The binder covers a largely helical surface of the DUF3227 domain-containing protein from a Candidatus Bathyarchaeota archaeon, where aliphatic and aromatic side chains lie among a few charged ones. Every structure and binding effect described here comes from computation, and none has been measured.

Target sequence: MNDNKNKQSFKLSEEELEKEFNNLLLEALDDSLSALGASIKEALYFHLEKLFSVKKETICNDPEKLSDGLAKIFGLGSKFIEKMIIDFVINRTGCKLSSDFQKQSFAESIQQIKRIFIMNRIAR

Starting nanobody (VHH) sequence: QVQLQESGGGLVQAGGSLRLSCVASGRTYRLDFAVWFRQAPGKERKFVAAIFGGVTLYAESVKGRFTISRDNAKNTVHLQMNSLKPEDTAVYYCHSVDIPRLEQYWGKGTQVTVSS

Modelled complex:
């Protein structure tokens, strides 16, 4: 609401970009889970909210907690969902990670993509 | 009371094919999310392939050779394994989750042995 700015020269703060990235991550999670249908997706969000005492809108603010919750619900199958999320985020941000990123944890991968996302947008 | 049952394993020569099946039985439970894992002797279980609604994913070591699919009418998931290699020798496990009930299901596994 403070758009008295020049059309080409305004920038988002690092805090605003981080919030934008966390919203993108939530979108990635929601898209990845939608293949299960709406009822199953809502049940999963209920379990994640209960596990971490947070609302759906903030589940993705802590990628380590998200990964842990997915593992508690899906067991070893959580790795599949994590890959879908990372693929979505890479596709939307244009970030290029090396193929050996699979040696990193989910949280490490997400944090690396977030830093690249923010850095690219601060630079331009 | 949901049980997963794998079938279709066996002994096959390198270059051959096998088709694994995983069926869910017991109370009504739709097999919409299924993951195949495999475990070679003395090693950890490793991801092979997953089907998640209409989306499929494969381990790099099996891409192009294995195909996961689902038959909704029979509540069955298949793993078509072509161009088998001795490195594919393992017990293959089917895994799924009933998310509303927060229950995880594993089959007992089916042995696949690929001879040289």
């Amino acid at each position: 609401m403070n758009d008295n700015k020049n059309k080409q020269s305004f920038k988002l703060s690092e805090e605003e970009l981080e919030k934008e990235f966390n919203n993108l991550l939530l979108e990635a999670l929601d898209d990845s889970l939608s293949a299960l249908g709406a009822s199953i997706k809502e049940a999963l969000y209920f379990h994640l909210e209960k596990l971490f005492s947070v609302k759906k809108e903030t589940i993705c603010n802590d990628p380590e907690k998200l990964s842990d919750g997915l593992a508690k619900i899906f067991g070893l199958g959580s790795k599949f969902i994590e890959k879908m999320i990372i693929d979505f985020v890479i596709n939307r941000t244009g970030c290029k990670l090396s193929s050996d990123f699979q040696k990193q944890s989910f949280a490490e991968s997400i944090q690396q993509i977030k830093r690249i996302f923010i850095m690219n947008r601060i630079a331009r | 009371q949901v049980q997963l049952q794998e079938s279709g394993g066996g002994l096959v020569q390198a270059g051959g094919s096998l088709r694994l099946s995983c069926v869910a039985s017991g109370r009504t439970y739709r097999l919409d999310f299924a993951v195949w894992f495999r475990q070679a002797p003395g090693k950890e279980r490793k991801f092979v392939a997953a089907i998640f609604g209409g989306v499929t994913l494969y381990a790099e070591s099996v891409k192009g050779r294995f195909t996961i699919s689902r038959d909704n009418a029979k509540n069955t998931v298949h793993l078509q394994m072509n161009s088998l290699k001795p490195e594919d020798t393992a017990v293959y496990y089917c895994h799924s989750v009933d998310i509303p009930r927060l229950e995880q299901y594993w089959g007992k596994g089916t042995q696949v042995t690929v001879s040289s």

Numbering runs sequentially along each chain, without an antibody scheme. Each trial edits the binder and is compared with the parent sequence, the best design up to that point. The starting nanobody has no reliably predicted position on the target.

## Trial 1: Positions 52, 53 and 99

Problem: The parent sequence has no dependable contacts. What happens with Phe52Trp and Gly53Thr in CDR2, plus Ile99Thr in CDR3?

Solution: The modelled interaction gets weaker, and the edits are dropped. The binder still lacks a trustworthy pose, so contacts cannot explain the decline.

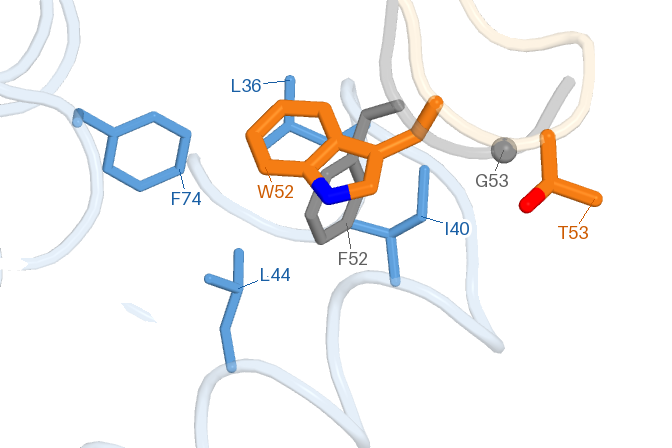
Phe52Trp and Gly53Thr near target Leu36, Ile40, Leu44 and Phe74, with the old binder laid onto the new pose, old side chains gray, new ones orange and target residues blue. The close-ups each come from a single predicted structure, whose polar contacts are dashed; the text follows the consensus of the predictions, so the two can differ.

## Trial 2: Positions 32 and 33

Problem: Neither of these CDR1 residues has an established partner. What follows from Asp32Ser and Phe33Leu?

Solution: The modelled interaction stays about the same, so the parent sequence stands. The binder's new Leu33 rests against target Leu36 and Phe74, while its Ser32 finds no lasting contact. This hydrophobic pairing is apparently not enough.

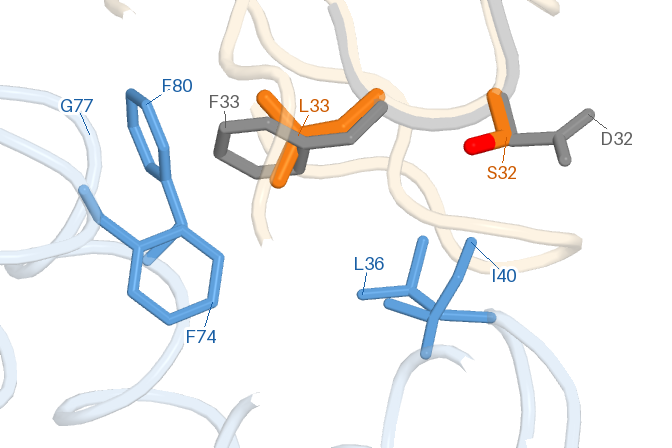
Phe33Leu and Asp32Ser near target Leu36, Ile40, Phe74 and Phe80.

## Trial 3: Position 97

Problem: Val97 in CDR3 has no defined contacts yet. How does the much larger side chain of Val97Trp fare?

Solution: Little changes in the modelled interaction, and valine stays. The tryptophan lies against target Phe74 and Gly77 and hydrogen-bonds to the Phe74 backbone. These plausible contacts bring no clear benefit, for reasons the structure leaves open.

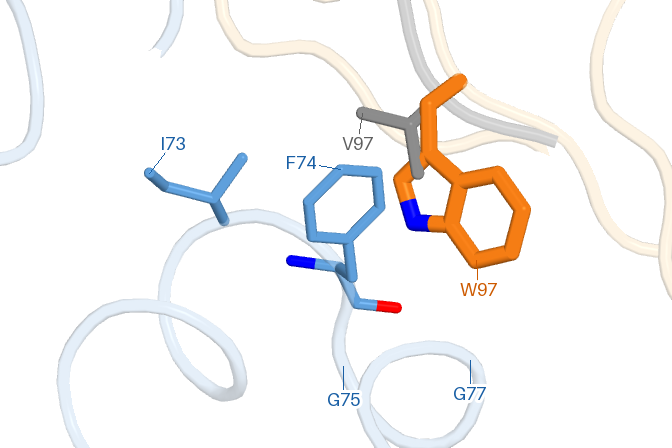
Val97Trp beside target Ile73, Phe74, Gly75 and Gly77.

## Trial 4: Position 102

Problem: Leu102, also in CDR3, likewise has no known partner. What does the polar substitution Leu102Gln do?

Solution: It weakens the modelled interaction and is discarded. The pose remains uncertain, so it is only a guess that this position prefers a hydrophobic side chain.

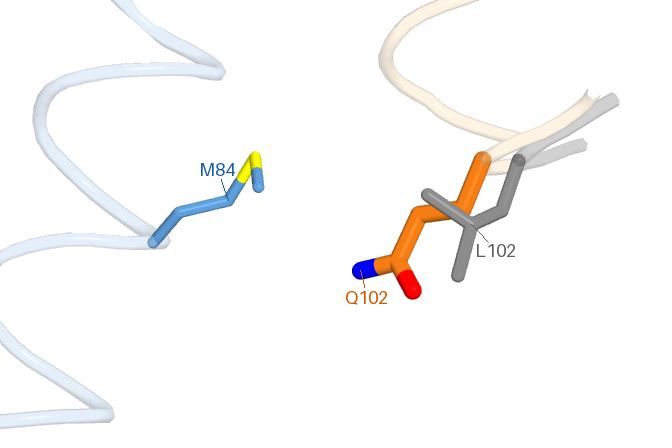
Leu102Gln near target Met84, with the old binder laid onto the new pose.

## Trial 5: Positions 32 and 57

Problem: Asp32Gly removes a negative charge from CDR1, and Leu57Asp adds one to CDR2. With no reliable contacts for either old residue, what do you expect?

Solution: The modelled interaction gets stronger, and both edits enter the parent sequence, which now has a defined pose. Asp57 forms a salt bridge with target Lys83 and leans on Phe80, whereas Gly32 only grazes target Leu36. The charge pair may help orient the binder, although the edits are not tested separately.

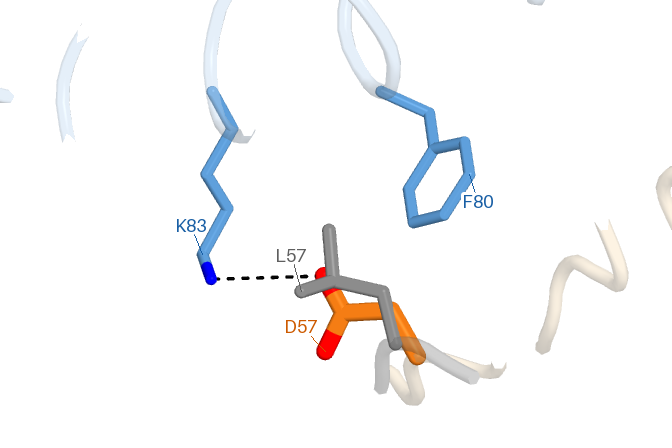
Leu57Asp beside target Phe80 and Lys83.

## Trial 6: Positions 52, 55 and 100

Problem: The binder's Phe52 contacts target Ser32, Leu33, Ala35, Leu36, Phe74, Phe80, Ile81 and Met84. Its Val55 touches target Met84, and its Pro100 meets target Ile40 and makes a backbone hydrogen bond to His47. What comes of Phe52Tyr, Val55Ile and Pro100Asn?

Solution: A weaker modelled interaction results, and the edits are set aside. The pose becomes unreliable. An added hydroxyl could crowd the mostly nonpolar site around position 52, or losing proline could loosen CDR3, but this trial cannot identify the cause.

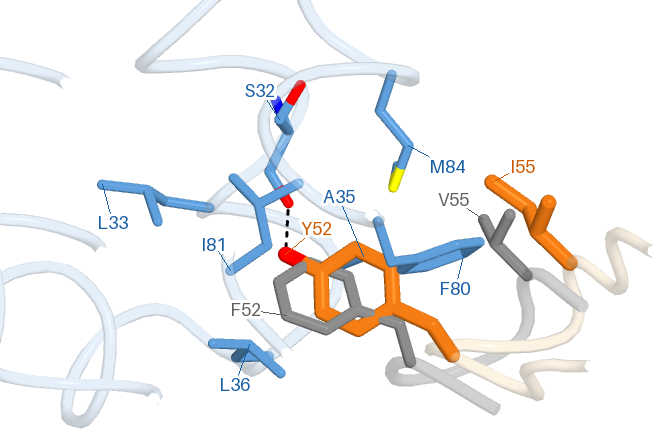
Phe52Tyr and Val55Ile near target Leu36, Phe80, Ile81 and Met84.

## Trial 7: Position 99

Problem: Ile99 sits against target Ile40, Ala43, Leu44 and Phe74, with a backbone hydrogen bond to His47. What is the effect of Ile99Gly?

Solution: The modelled interaction gets much weaker, so isoleucine stays. No dependable pose survives. Glycine keeps the backbone atoms needed for hydrogen bonding, but it probably leaves a hydrophobic hollow empty and makes the loop more flexible.

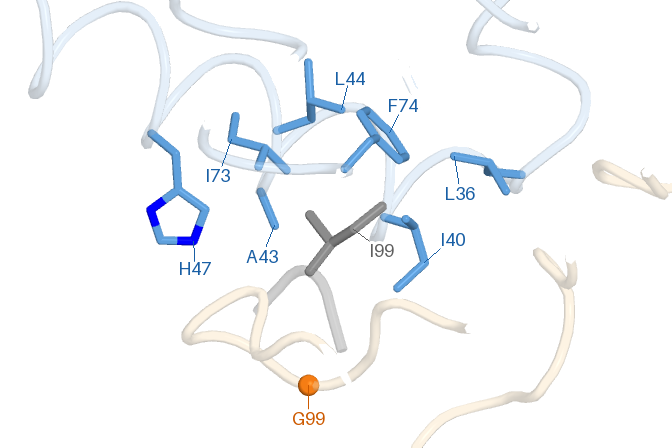
Ile99Gly near target Ile40, Ala43, Leu44, His47 and Phe74, with the variant laid onto the earlier design's pose.

## Trial 8: Positions 55 and 104

Problem: Val55 touches target Met84, and Gln104 in CDR3 hydrogen-bonds to the backbone of target Lys72. Where do Val55Ala and Gln104Glu lead?

Solution: The pair sharply weakens the modelled interaction and is rejected. The binder's placement is again uncertain. Glutamate lacks glutamine's hydrogen-bond donor, which would matter if the partner is a backbone carbonyl, and alanine offers Met84 less surface. Either could contribute.

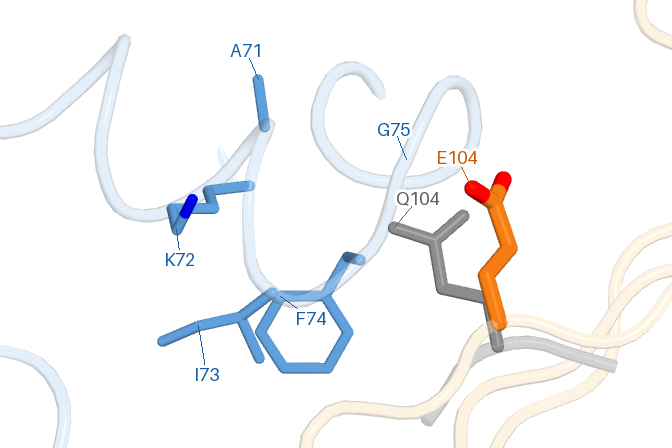
Gln104Glu beside target Ala71, Lys72, Ile73 and Phe74.

## Trial 9: Position 55

Problem: Val55 has target Met84 as its partner. What happens when Val55Arg puts a long, positive side chain there?

Solution: The modelled interaction strengthens, and Arg55 is carried forward. It retains the Met84 contact and adds a salt bridge with target Asp31. Arginine likely suits this spot because its hydrocarbon stem can lie against methionine while its tip reaches the acid.

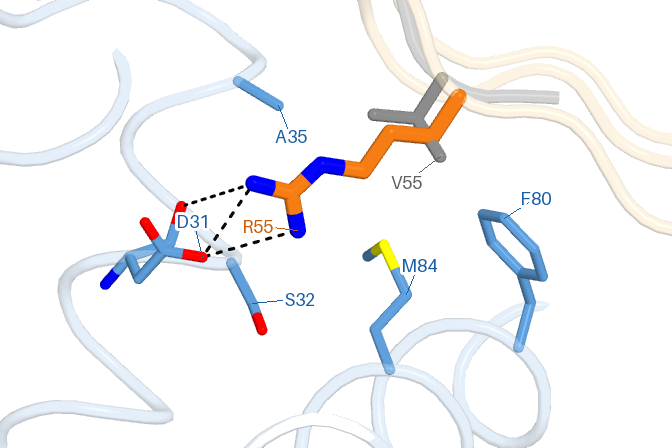
Val55Arg near target Asp31, Ala35 and Met84.

## Trial 10: Position 52

Problem: Phe52 is surrounded by target residues, including Ala35, Leu36, Phe74, Phe80, Ile81 and Met84. How does the design respond to Phe52Ala, which removes the ring?

Solution: The modelled interaction gets much stronger, and Ala52 joins the parent sequence. Alanine touches only target Phe80, but its neighbours gain. The binder's Phe33 now reaches target Leu36 and Ile81, and its Gly53 makes a backbone-to-backbone hydrogen bond with target Ala35. The ring may have been keeping those neighbours from settling, so a well-surrounded residue is not necessarily a helpful one.

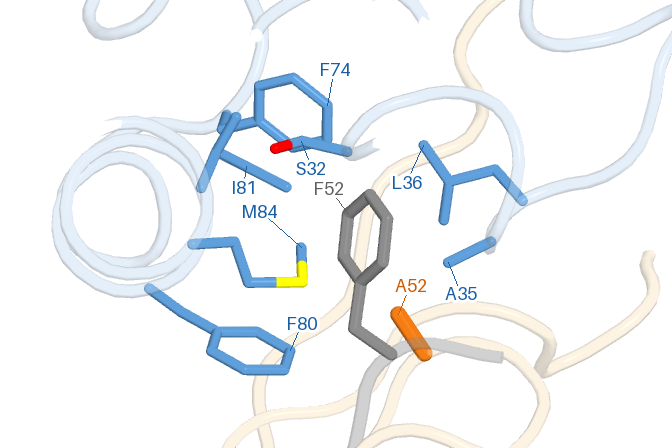
Phe52Ala near target Ala35, Leu36, Phe80, Ile81 and Met84.

## Trial 11: Positions 29, 32 and 99

Problem: In CDR1, Tyr29 has no persistent contact and Gly32 brushes target Leu36. Ile99 occupies the hollow by target Ile40, Ala43, Leu44 and Phe74. What do Tyr29Phe, Gly32Ile and Ile99Val do together?

Solution: They yield a stronger modelled interaction, and all are kept. Ile32 sits against target Leu36, while Phe29 still has no regular partner. Val99 preserves isoleucine's contacts, including the backbone bond to target His47, and adds Ile73. The binder loses its Gly53 hydrogen bond and the contact between its Pro100 and target Ile40. A better hydrophobic fit may outweigh these losses, though no single edit can be credited.

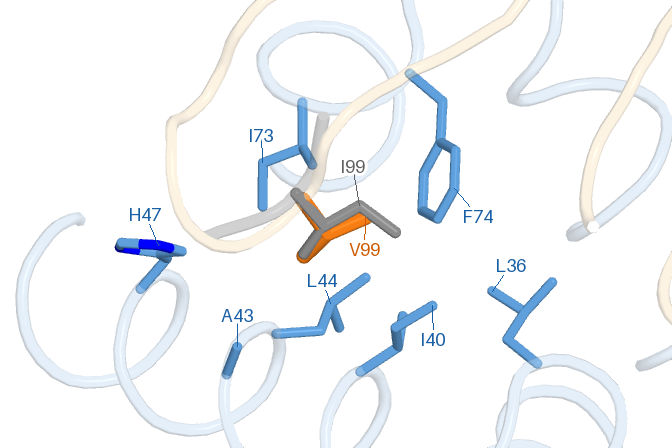
Ile99Val among target Ile40, Ala43, Leu44, His47, Ile73 and Phe74.

## Trial 12: Position 102

Problem: Leu102 now lies against target His47 and Ile73. How does its isomer compare in Leu102Ile?

Solution: The modelled interaction is essentially unchanged, and leucine remains. Isoleucine meets the same partners, and the binder's Val97 picks up target Ile73. The site seems to accept either shape of hydrophobic side chain at this size.

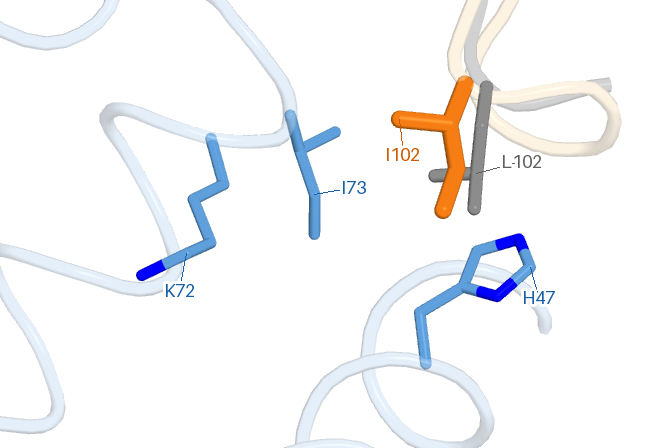
Leu102Ile beside target His47, Lys72 and Ile73.

## Trial 13: Positions 33, 99 and 102

Problem: The binder's Phe33 spans target Leu36, Phe74, Gly77, Phe80 and Ile81. Val99 fills its hollow, and Leu102 meets target His47 and Ile73. What follows from Phe33Val, Val99Ile and Leu102Ala?

Solution: The modelled interaction weakens, and none is retained. Val33 reaches only target Leu36 and Phe74, Ile99 loses Ala43 and Ile73, and Ala102 also loses Ile73. The binder's Pro100 regains target Ile40, but its Arg55 lies less closely against target Asp31. Reduced hydrophobic coverage is a likely explanation, with each edit's share unknown.

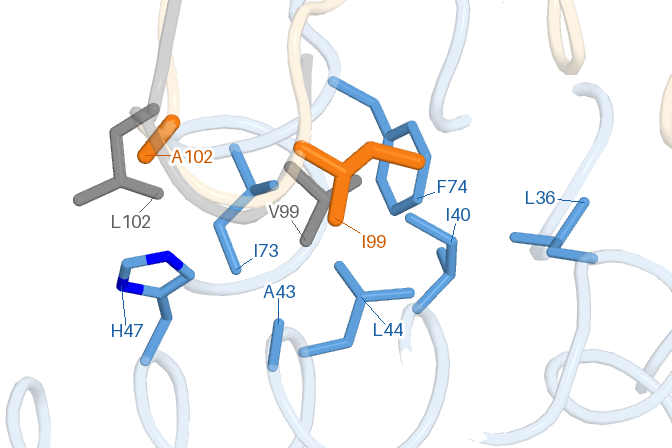
Val99Ile and Leu102Ala near target Ile40, Ala43, His47 and Ile73.

## Trial 14: Positions 32, 33 and 55

Problem: The binder's Ile32 and Phe33 share target Leu36, with Phe33 extending to Phe74 and Phe80. Arg55 bonds to both the side chain and backbone of target Asp31 and touches Ala35 and Met84. What about Ile32Arg, Phe33Trp and Arg55Tyr?

Solution: The modelled interaction becomes far weaker, and the parent sequence is retained. Trp33 keeps phenylalanine's partners, but Arg32 scarcely meets target Leu36, and Tyr55 rests on Phe80 and Met84 without engaging Asp31. The missing salt bridge and poorer cover of Leu36 are plausible causes, though crowding by tryptophan cannot be excluded.

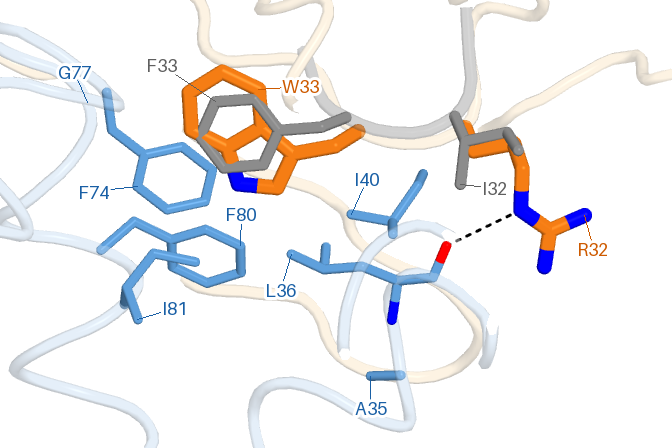
Phe33Trp and Ile32Arg near target Leu36, Phe74, Phe80 and Ile81.

## Trial 15: Positions 50, 100 and 104

Problem: Ala50 in CDR2 touches target Phe80. Pro100 meets target Ala43 and makes a backbone bond to His47, while Gln104 bonds to the target's Lys72 backbone. How do Ala50Ile, Pro100Leu and Gln104Asn fare?

Solution: A large drop in the modelled interaction rules them out. Leu100 merely skims target Ser39, Ala43 and His47, and the shorter Asn104 has no stable partner, so both hydrogen bonds disappear. Ile50 still touches target Phe80, as Arg55 now does, but the binder's Phe33 loses Phe80 and Ile81, and Arg55 loosens against target Asp31. Crowding and lost CDR3 bonds may both contribute.

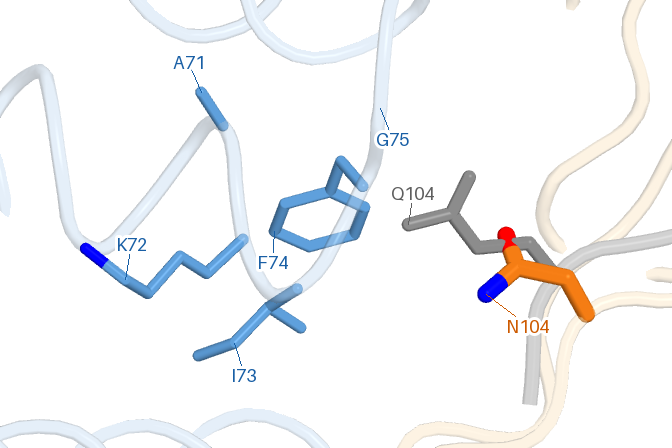
Gln104Asn beside target Ala71, Lys72, Ile73 and Phe74.

## Trial 16: Position 30

Problem: Arg30 in CDR1 has no consistent target contact. What does removing its charge with Arg30Asn do?

Solution: The modelled interaction holds roughly steady, and arginine stays. Asparagine also finds no lasting partner, which suggests that this position lies outside the interface.

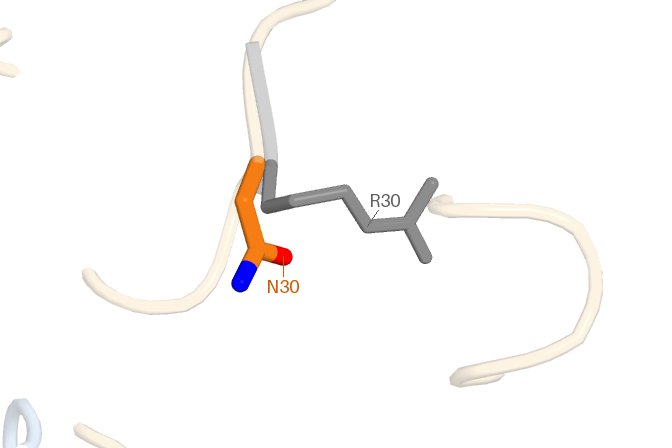
Arg30Asn, with no target residue close enough to be drawn.

## What the predictions favor

The best design comes from trial 11. It differs from the start by Tyr29Phe, Asp32Ile, Phe52Ala, Val55Arg, Leu57Asp and Ile99Val, and has a confidently predicted interface and a far stronger modelled interaction.

Final sequence: QVQLQESGGGLVQAGGSLRLSCVASGRTFRLIFAVWFRQAPGKERKFVAAIAGGRTDYAESVKGRFTISRDNAKNTVHLQMNSLKPEDTAVYYCHSVDVPRLEQYWGKGTQVTVSS

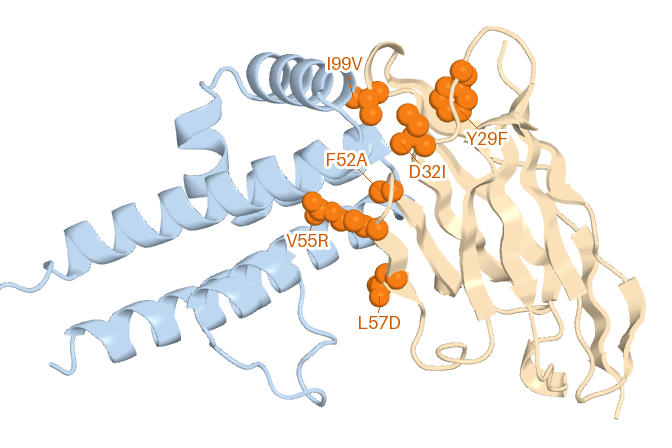
The whole final complex, with the target pale blue, the binder pale orange and side chains that differ from the start as orange spheres.

The predictions favor a hydrophobic centre with matched charges beside it. Binder Ile32 and Phe33 cover target Leu36, with the ring extending toward Phe74 and Phe80. Position 99 suits a branched aliphatic residue in the hollow by target Ile40 and Leu44, and position 102 takes leucine or isoleucine. Position 52 does best as a small alanine, apparently leaving room for its neighbours. Binder Arg55 pairs with target Asp31, and binder Asp57 with target Lys83.

Around these, binder His95 and Gln104 hydrogen-bond to the target backbone, and the backbone at binder Val99 and Pro100 bonds to target His47. Framework residues Phe37 and Trp106 lie against target Leu76, although no trial tests them.

The clearest things to avoid are a bulky ring at binder position 52 and glycine at 99. Evidence from combined edits also argues, less firmly, against shrinking 33 and 102 together, enlarging 50, or replacing Arg55, Pro100 or Gln104.